Biochemist: The target is serine/threonine-protein kinase PLK4: GPMGSAQLLKSVFVKNVGWATQLTSGAVWVQFNDGSQLVVQAGVSSISYTSPNGQTTRYGENEKLPDYIKQKLQCLSSILLMFSNPTPNFH

The starting minibinder is: MKIFEEAKEVLKKIVKKRSDDSEDLEQLAEYLLKLMDKHSDKDSEEMQNDTGEEFLDHIIENHSEVDMEIVYKLYNAAFKVVREIFEKQ

Structural biologist: All structures and outcomes here are computed predictions, not experimental results.

Biochemist: Is N49G/Y75H predicted to gain affinity?

Structural biologist: No, predicted affinity drops sharply. Binder Asn49, in helix 3, hydrogen-bonds to the target's loop residues Asn16 and Asn33, while Tyr75, in helix 4, rests against target Trp19. Glycine has no side chain and histidine is smaller and more polar, so either could matter. The variant has no reliable placement.

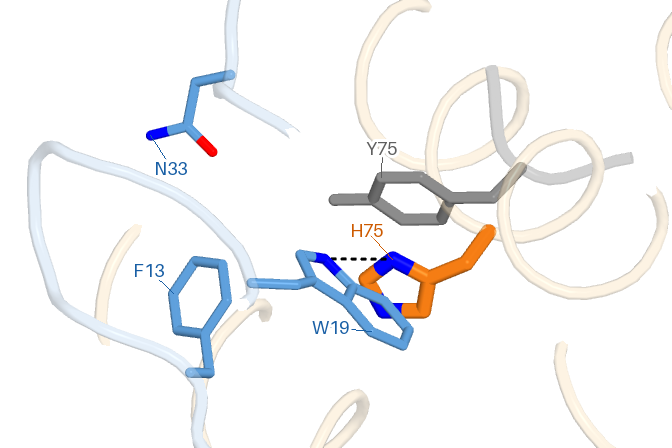
Y75H near target Phe13, Trp19 and Asn33, with the old side chain gray, the new orange and target residues blue. Throughout, dashed lines are the polar contacts of just the one model drawn; some don't hold up in repeat predictions, and the text doesn't count them.

Biochemist: What happens to binding with D20K/L56Q?

Structural biologist: It is predicted to weaken. Binder loop position 20 makes no lasting contact either way. Leu56, in helix 3, covers target Ser11, Val12, Phe13 and Trp19; glutamine keeps most of that and adds backbone hydrogen bonds to Ser11 and Phe13. However, binder Ile59 and Val71 lose target Leu8 and Trp19, respectively.

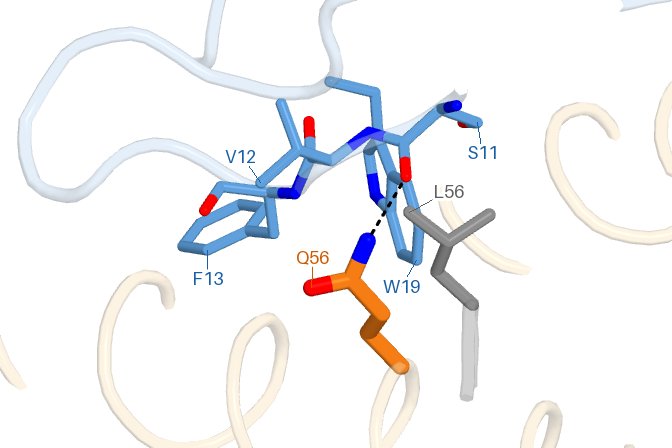
L56Q with target Ser11, Val12, Phe13 and Trp19.

Biochemist: Should L56Y/I60D bind worse than the running best?

Structural biologist: Yes, it is expected to. Binder Tyr56 keeps leucine's contacts and hydrogen-bonds to the target's Ser11 backbone. But Asp60 gives up isoleucine's contact with target Leu8, as does neighbouring Ile59. A charge probably suits that greasy spot poorly.

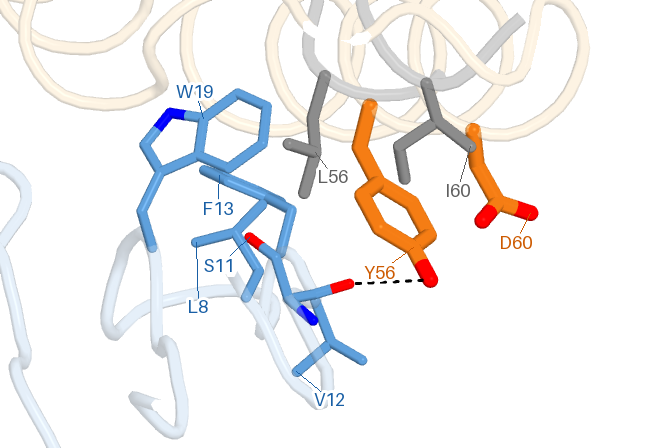
L56Y/I60D with target Leu8, Ser11, Val12, Phe13 and Trp19.

Biochemist: Suppose we introduce E53I/S64D. What happens?

Structural biologist: Predicted binding decreases. In helix 3, Ile53 keeps glutamate's contact with target Phe13 and reaches Lys15, though it cannot pair with that charge. The binder's loop position 64 stops grazing target Leu8, and Ile59 loses it too. Either change could be responsible.

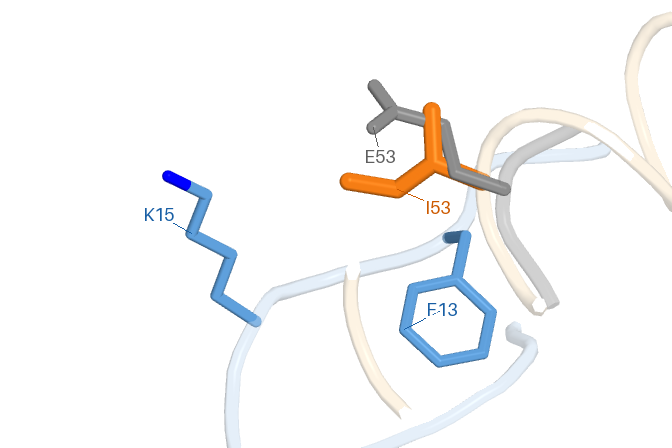
E53I with target Phe13 and Lys15.

Biochemist: True or false: G52P/E69D and the running best bind about equally.

Structural biologist: False; predicted binding is much worse, with no dependable arrangement. Binder Gly52 skims target Phe13 and Trp19, and Glu69, in helix 4, touches target Trp29. Proline may distort helix 3, and the shorter aspartate may fall short.

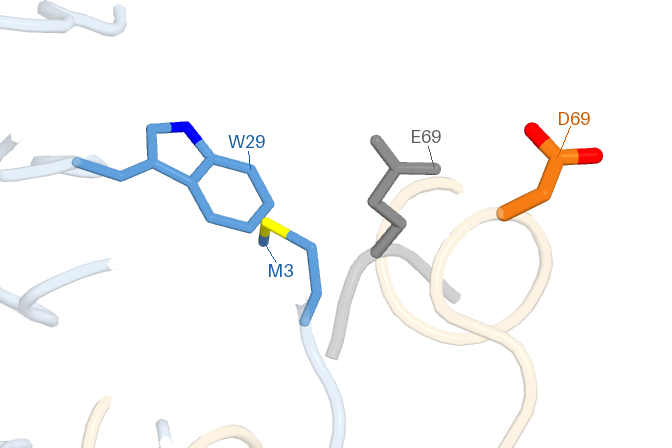
E69D, overlaid on the earlier design's pose, with target Met3 and Trp29.

Biochemist: How would a binder carrying L56Q/I59V fare?

Structural biologist: Likely far worse than the running best, with its position on the target uncertain. Binder Ile59 leans on target Leu8. Shortening it while making position 56 polar may strip too much hydrophobic surface from helix 3.

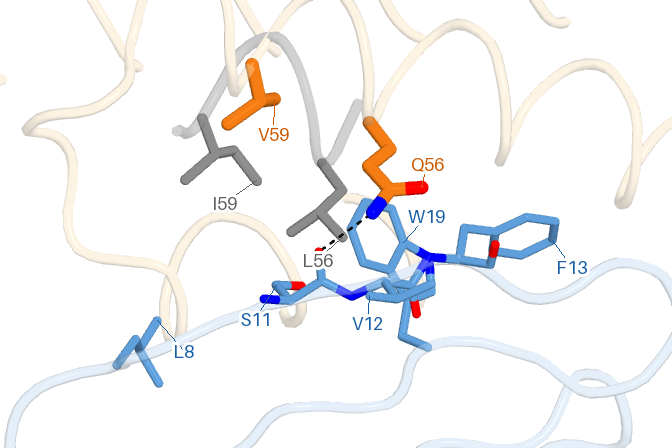
L56Q/I59V with target Leu8, Ser11, Val12, Phe13 and Trp19.

Biochemist: Does H63M/R83H raise affinity?

Structural biologist: No, computed affinity falls steeply, and no clear binding mode emerges. The binder's loop residue His63 only brushes target Leu8. Arg83, in helix 4, hydrogen-bonds to the target's Asn33 backbone and touches Asp34. Histidine may lack the reach and charge for that acidic loop.

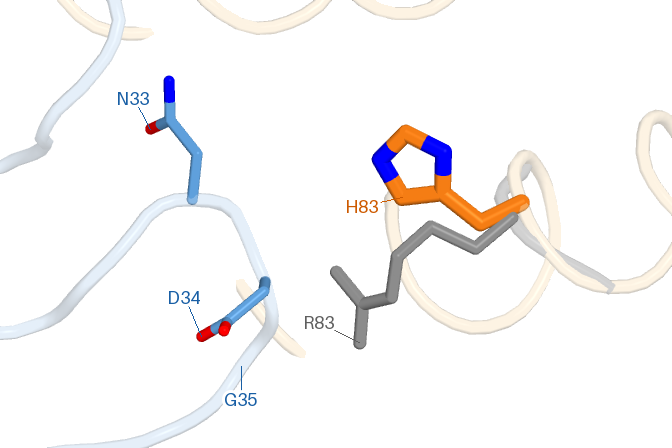
R83H, overlaid on the earlier design's pose, with target Asn33, Asp34 and Gly35.

Biochemist: What if we go with S64P/Y72F?

Structural biologist: Modelled binding gets weaker. Binder Tyr72, in helix 4, lies against target Trp19, Trp29 and Gln31 and hydrogen-bonds to Thr21. Phenylalanine, lacking the hydroxyl, keeps only the tryptophans. Binder positions 64 and 59 also lose target Leu8, so the cause is unclear.

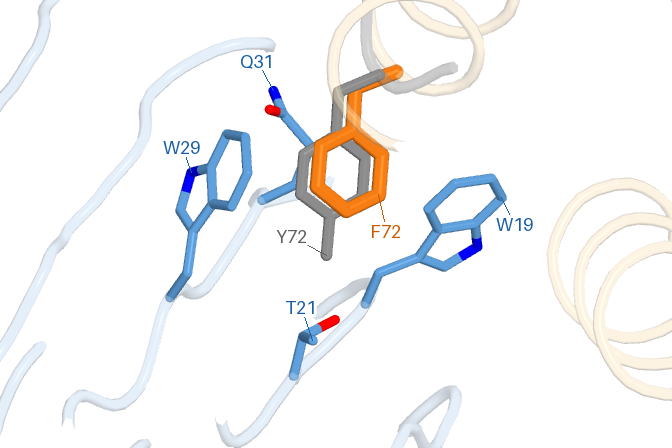
Y72F with target Trp19, Thr21, Trp29 and Gln31.

Biochemist: Would E53T/Y75L bind less well than the running best?

Structural biologist: Yes, far less well in the prediction, with no convincing placement. Binder Glu53 and Tyr75 contact target Phe13 and Trp19, respectively. Threonine is a poorer helix former, and leucine offers tryptophan no flat ring; both could contribute.

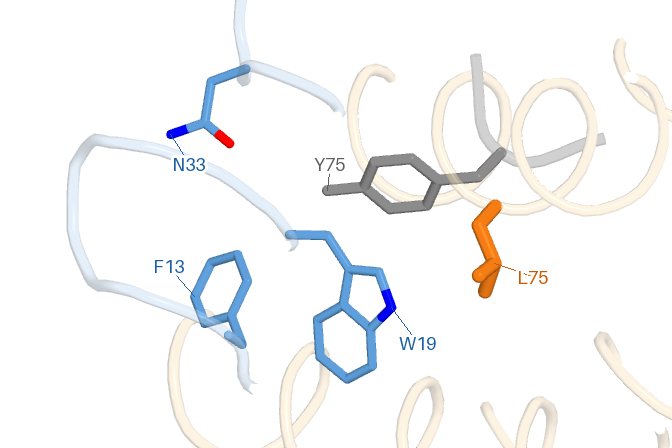
Y75L with target Phe13, Trp19 and Asn33.

Biochemist: Say we introduce L56Q/Y72F. How does binding respond?

Structural biologist: Predicted binding increases greatly, making this the running best. Binder Gln56 hydrogen-bonds to the target's Phe13 backbone and still touches Val12, Phe13 and Trp19. Phe72 loses the bond to target Thr21 but adds Ser11 to its contacts with Trp19, Trp29 and Gln31. Binder Phe55 lets go of target Trp19, and Ile59 and Met68 of Leu8.

Both changes appeared earlier in weaker designs with other partners. They may work together, with glutamine satisfying an exposed strand backbone while phenylalanine settles beside the tryptophans, but neither is tested alone.

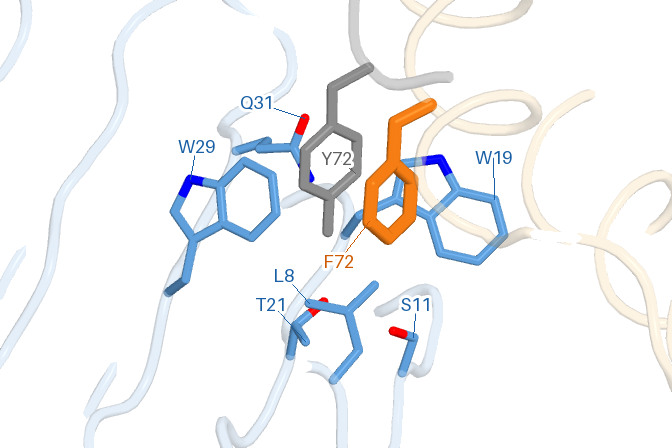
Y72F with target Leu8, Ser11, Trp19, Thr21, Trp29 and Gln31.

Biochemist: Adding F4L/Q48R leaves binding about the same. True or false?

Structural biologist: False; it is predicted to bind worse. Binder Gln48, in helix 3, hydrogen-bonds to the backbone and side chain of target Asn33. Arginine merely touches it, and binder Asn49 loses its bond there too. Position 4, in helix 1, has no lasting target contact, though it could affect the fold.

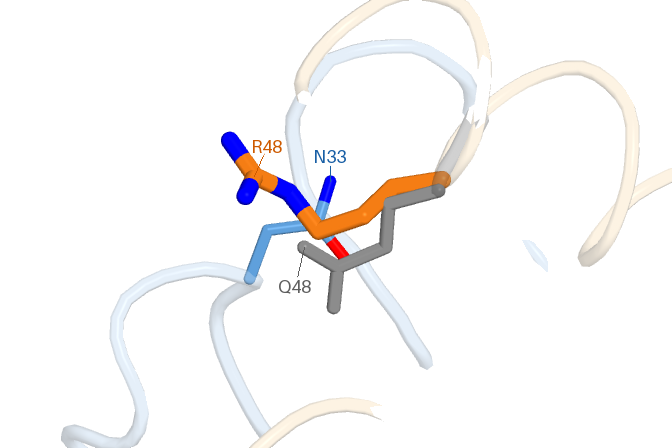
Q48R with target Asn33.

Biochemist: Were the binder to carry Q48R/N76R, how would it compare?

Structural biologist: Likely much worse than the running best. Here binder Arg48 keeps the backbone bond to target Asn33, and Arg76, in helix 4, keeps asparagine's bond to target Gln31. But binder Arg83 leaves target Asn33 and Asp34. The added positive charges may repel it.

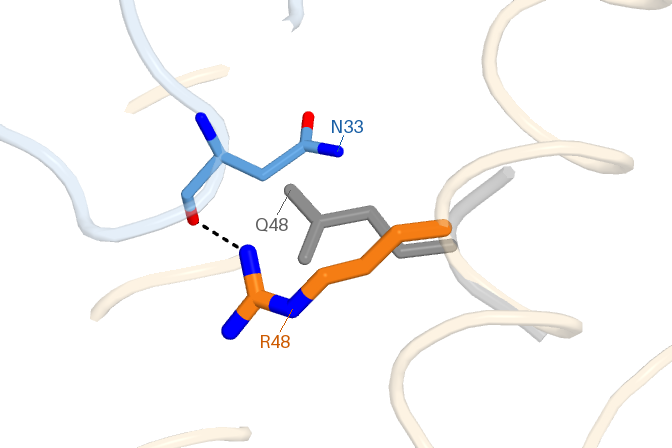
Q48R with target Asn33.

Biochemist: Is Y75F/N76S an affinity gain?

Structural biologist: No, predicted affinity is greatly reduced. Binder Phe75 keeps target Trp19 but loses tyrosine's contact with Phe13, while Ser76 still bonds to target Gln31. Elsewhere, binder Gln56 loses target Trp19, and Glu53 gains a salt bridge to target Lys15. These shifts don't readily explain so large a drop.

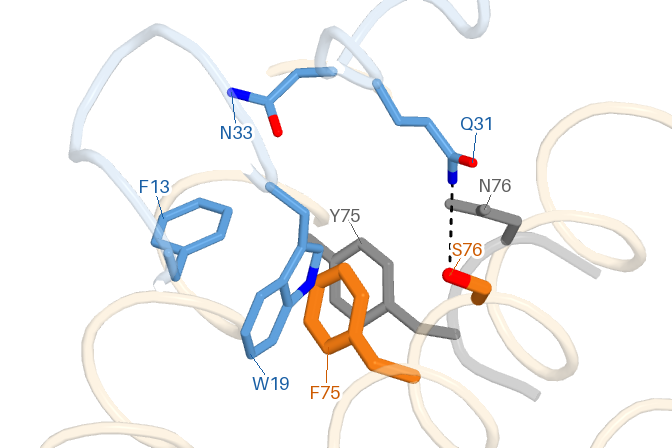
Y75F/N76S with target Phe13, Trp19, Gln31 and Asn33.

Biochemist: What becomes of binding with N49V/Q56G?

Structural biologist: It is predicted to weaken drastically, leaving no trustworthy complex. The binder loses two amides: valine cannot reproduce Asn49's hydrogen bonds to target Asn16 and Asn33, nor glycine Gln56's bond to the target's Phe13 backbone.

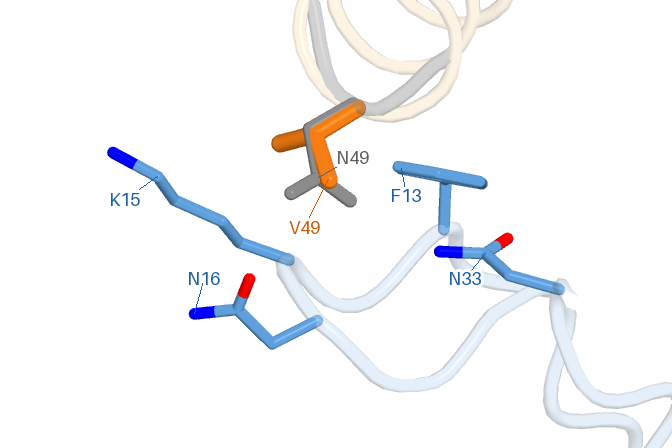
N49V, overlaid on the earlier design's pose, with target Phe13, Lys15, Asn16 and Asn33.

Biochemist: Should N49A/R83K bind worse than the running best?

Structural biologist: Yes, much worse by prediction, and its placement is uncertain. Alanine suits a helix but cannot make binder Asn49's side-chain bonds. Lysine keeps Arg83's charge but has fewer donors for the target's Asn33 and Asp34 backbone. Either loss could matter.

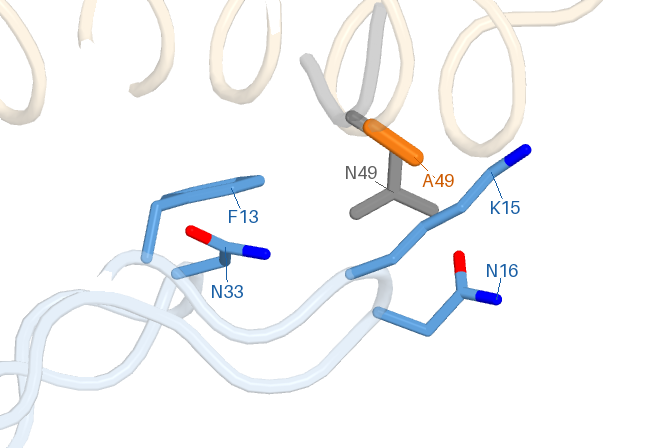
N49A with target Phe13, Lys15, Asn16 and Asn33.

Biochemist: And if we introduce E69T/K73L?

Structural biologist: Predicted binding increases, and this becomes the running best. In helix 4, Glu69 hardly reaches target Leu8 and Lys73 has no stable contact. Now Thr69 meets target Leu8 and Lys10, and Leu73 also meets Leu8. Uncharged side chains plausibly cover that leucine better, though the credit cannot be divided.

Binder Glu45 also reaches target Asn33 and Asp34, and Glu53 forms a salt bridge with target Lys15. A few contacts go, including binder Gln48's backbone bond to target Asn33.

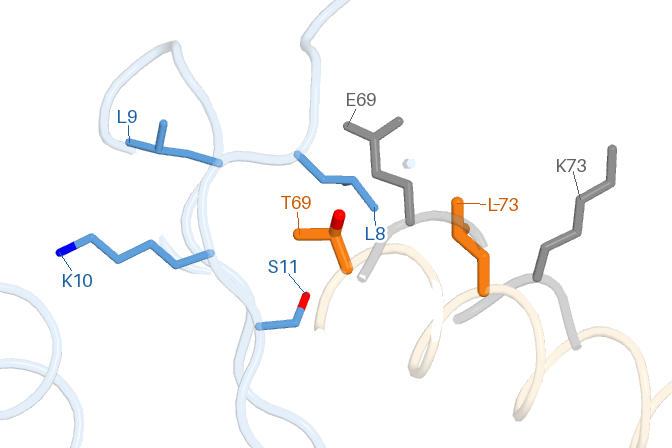
E69T/K73L, with the old binder overlaid on the new pose, beside target Leu8, Leu9, Lys10 and Ser11.

Biochemist: True or false: N49G/V81A binds about as well as the running best.

Structural biologist: False; it is expected to bind far worse, with no well-defined position. Binder Val81, in helix 4, has no lasting target contact, while glycine removes Asn49's bonds to target Asn16 and Asn33. That loss is the likelier cause, though alanine could affect the fold.

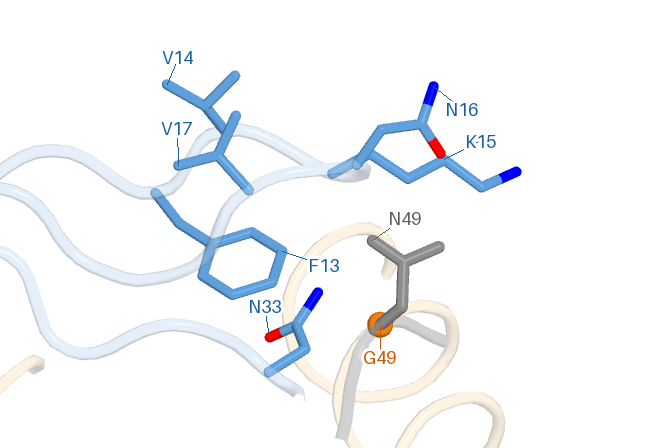
N49G with target Phe13, Val14, Lys15, Asn16, Val17 and Asn33.

Biochemist: Which design is best overall?

Structural biologist: The one carrying L56Q/E69T/Y72F/K73L, predicted to bind far better than the start, with a confidently modelled interface: MKIFEEAKEVLKKIVKKRSDDSEDLEQLAEYLLKLMDKHSDKDSEEMQNDTGEEFQDHIIENHSEVDMTIVFLLYNAAFKVVREIFEKQ

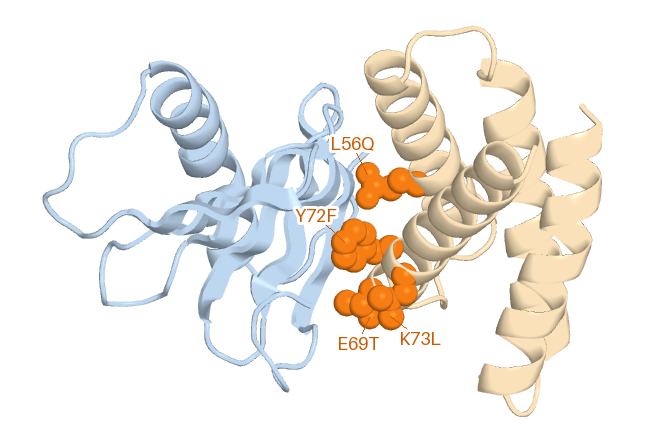
The final complex, with the target pale blue, the binder pale orange and side chains differing from the start as orange spheres.

Biochemist: So what does this target want from a binder?

Structural biologist: The predictions favor a largely hydrophobic helix 4, with binder Met68, Val71, Phe72 and Tyr75 around target Trp19, Phe72 also reaching Trp29, and uncharged Thr69 and Leu73 against target Leu8. Binder Asn76 adds a hydrogen bond to target Gln31.

On helix 3 they favor polar side chains: Asn49 bonding to target Asn16 and Asn33, Gln48 beside target Asn33, Glu53 pairing with target Lys15, and Gln56 bonding to the target's Phe13 backbone. Gln56 and Phe72 are favored as a pair.

They argue most consistently against replacing binder Asn49 or Tyr75, and also against arginine at 48, replacing Arg83, or proline within helix 3. Because every change comes with a partner, each single-position preference remains an inference.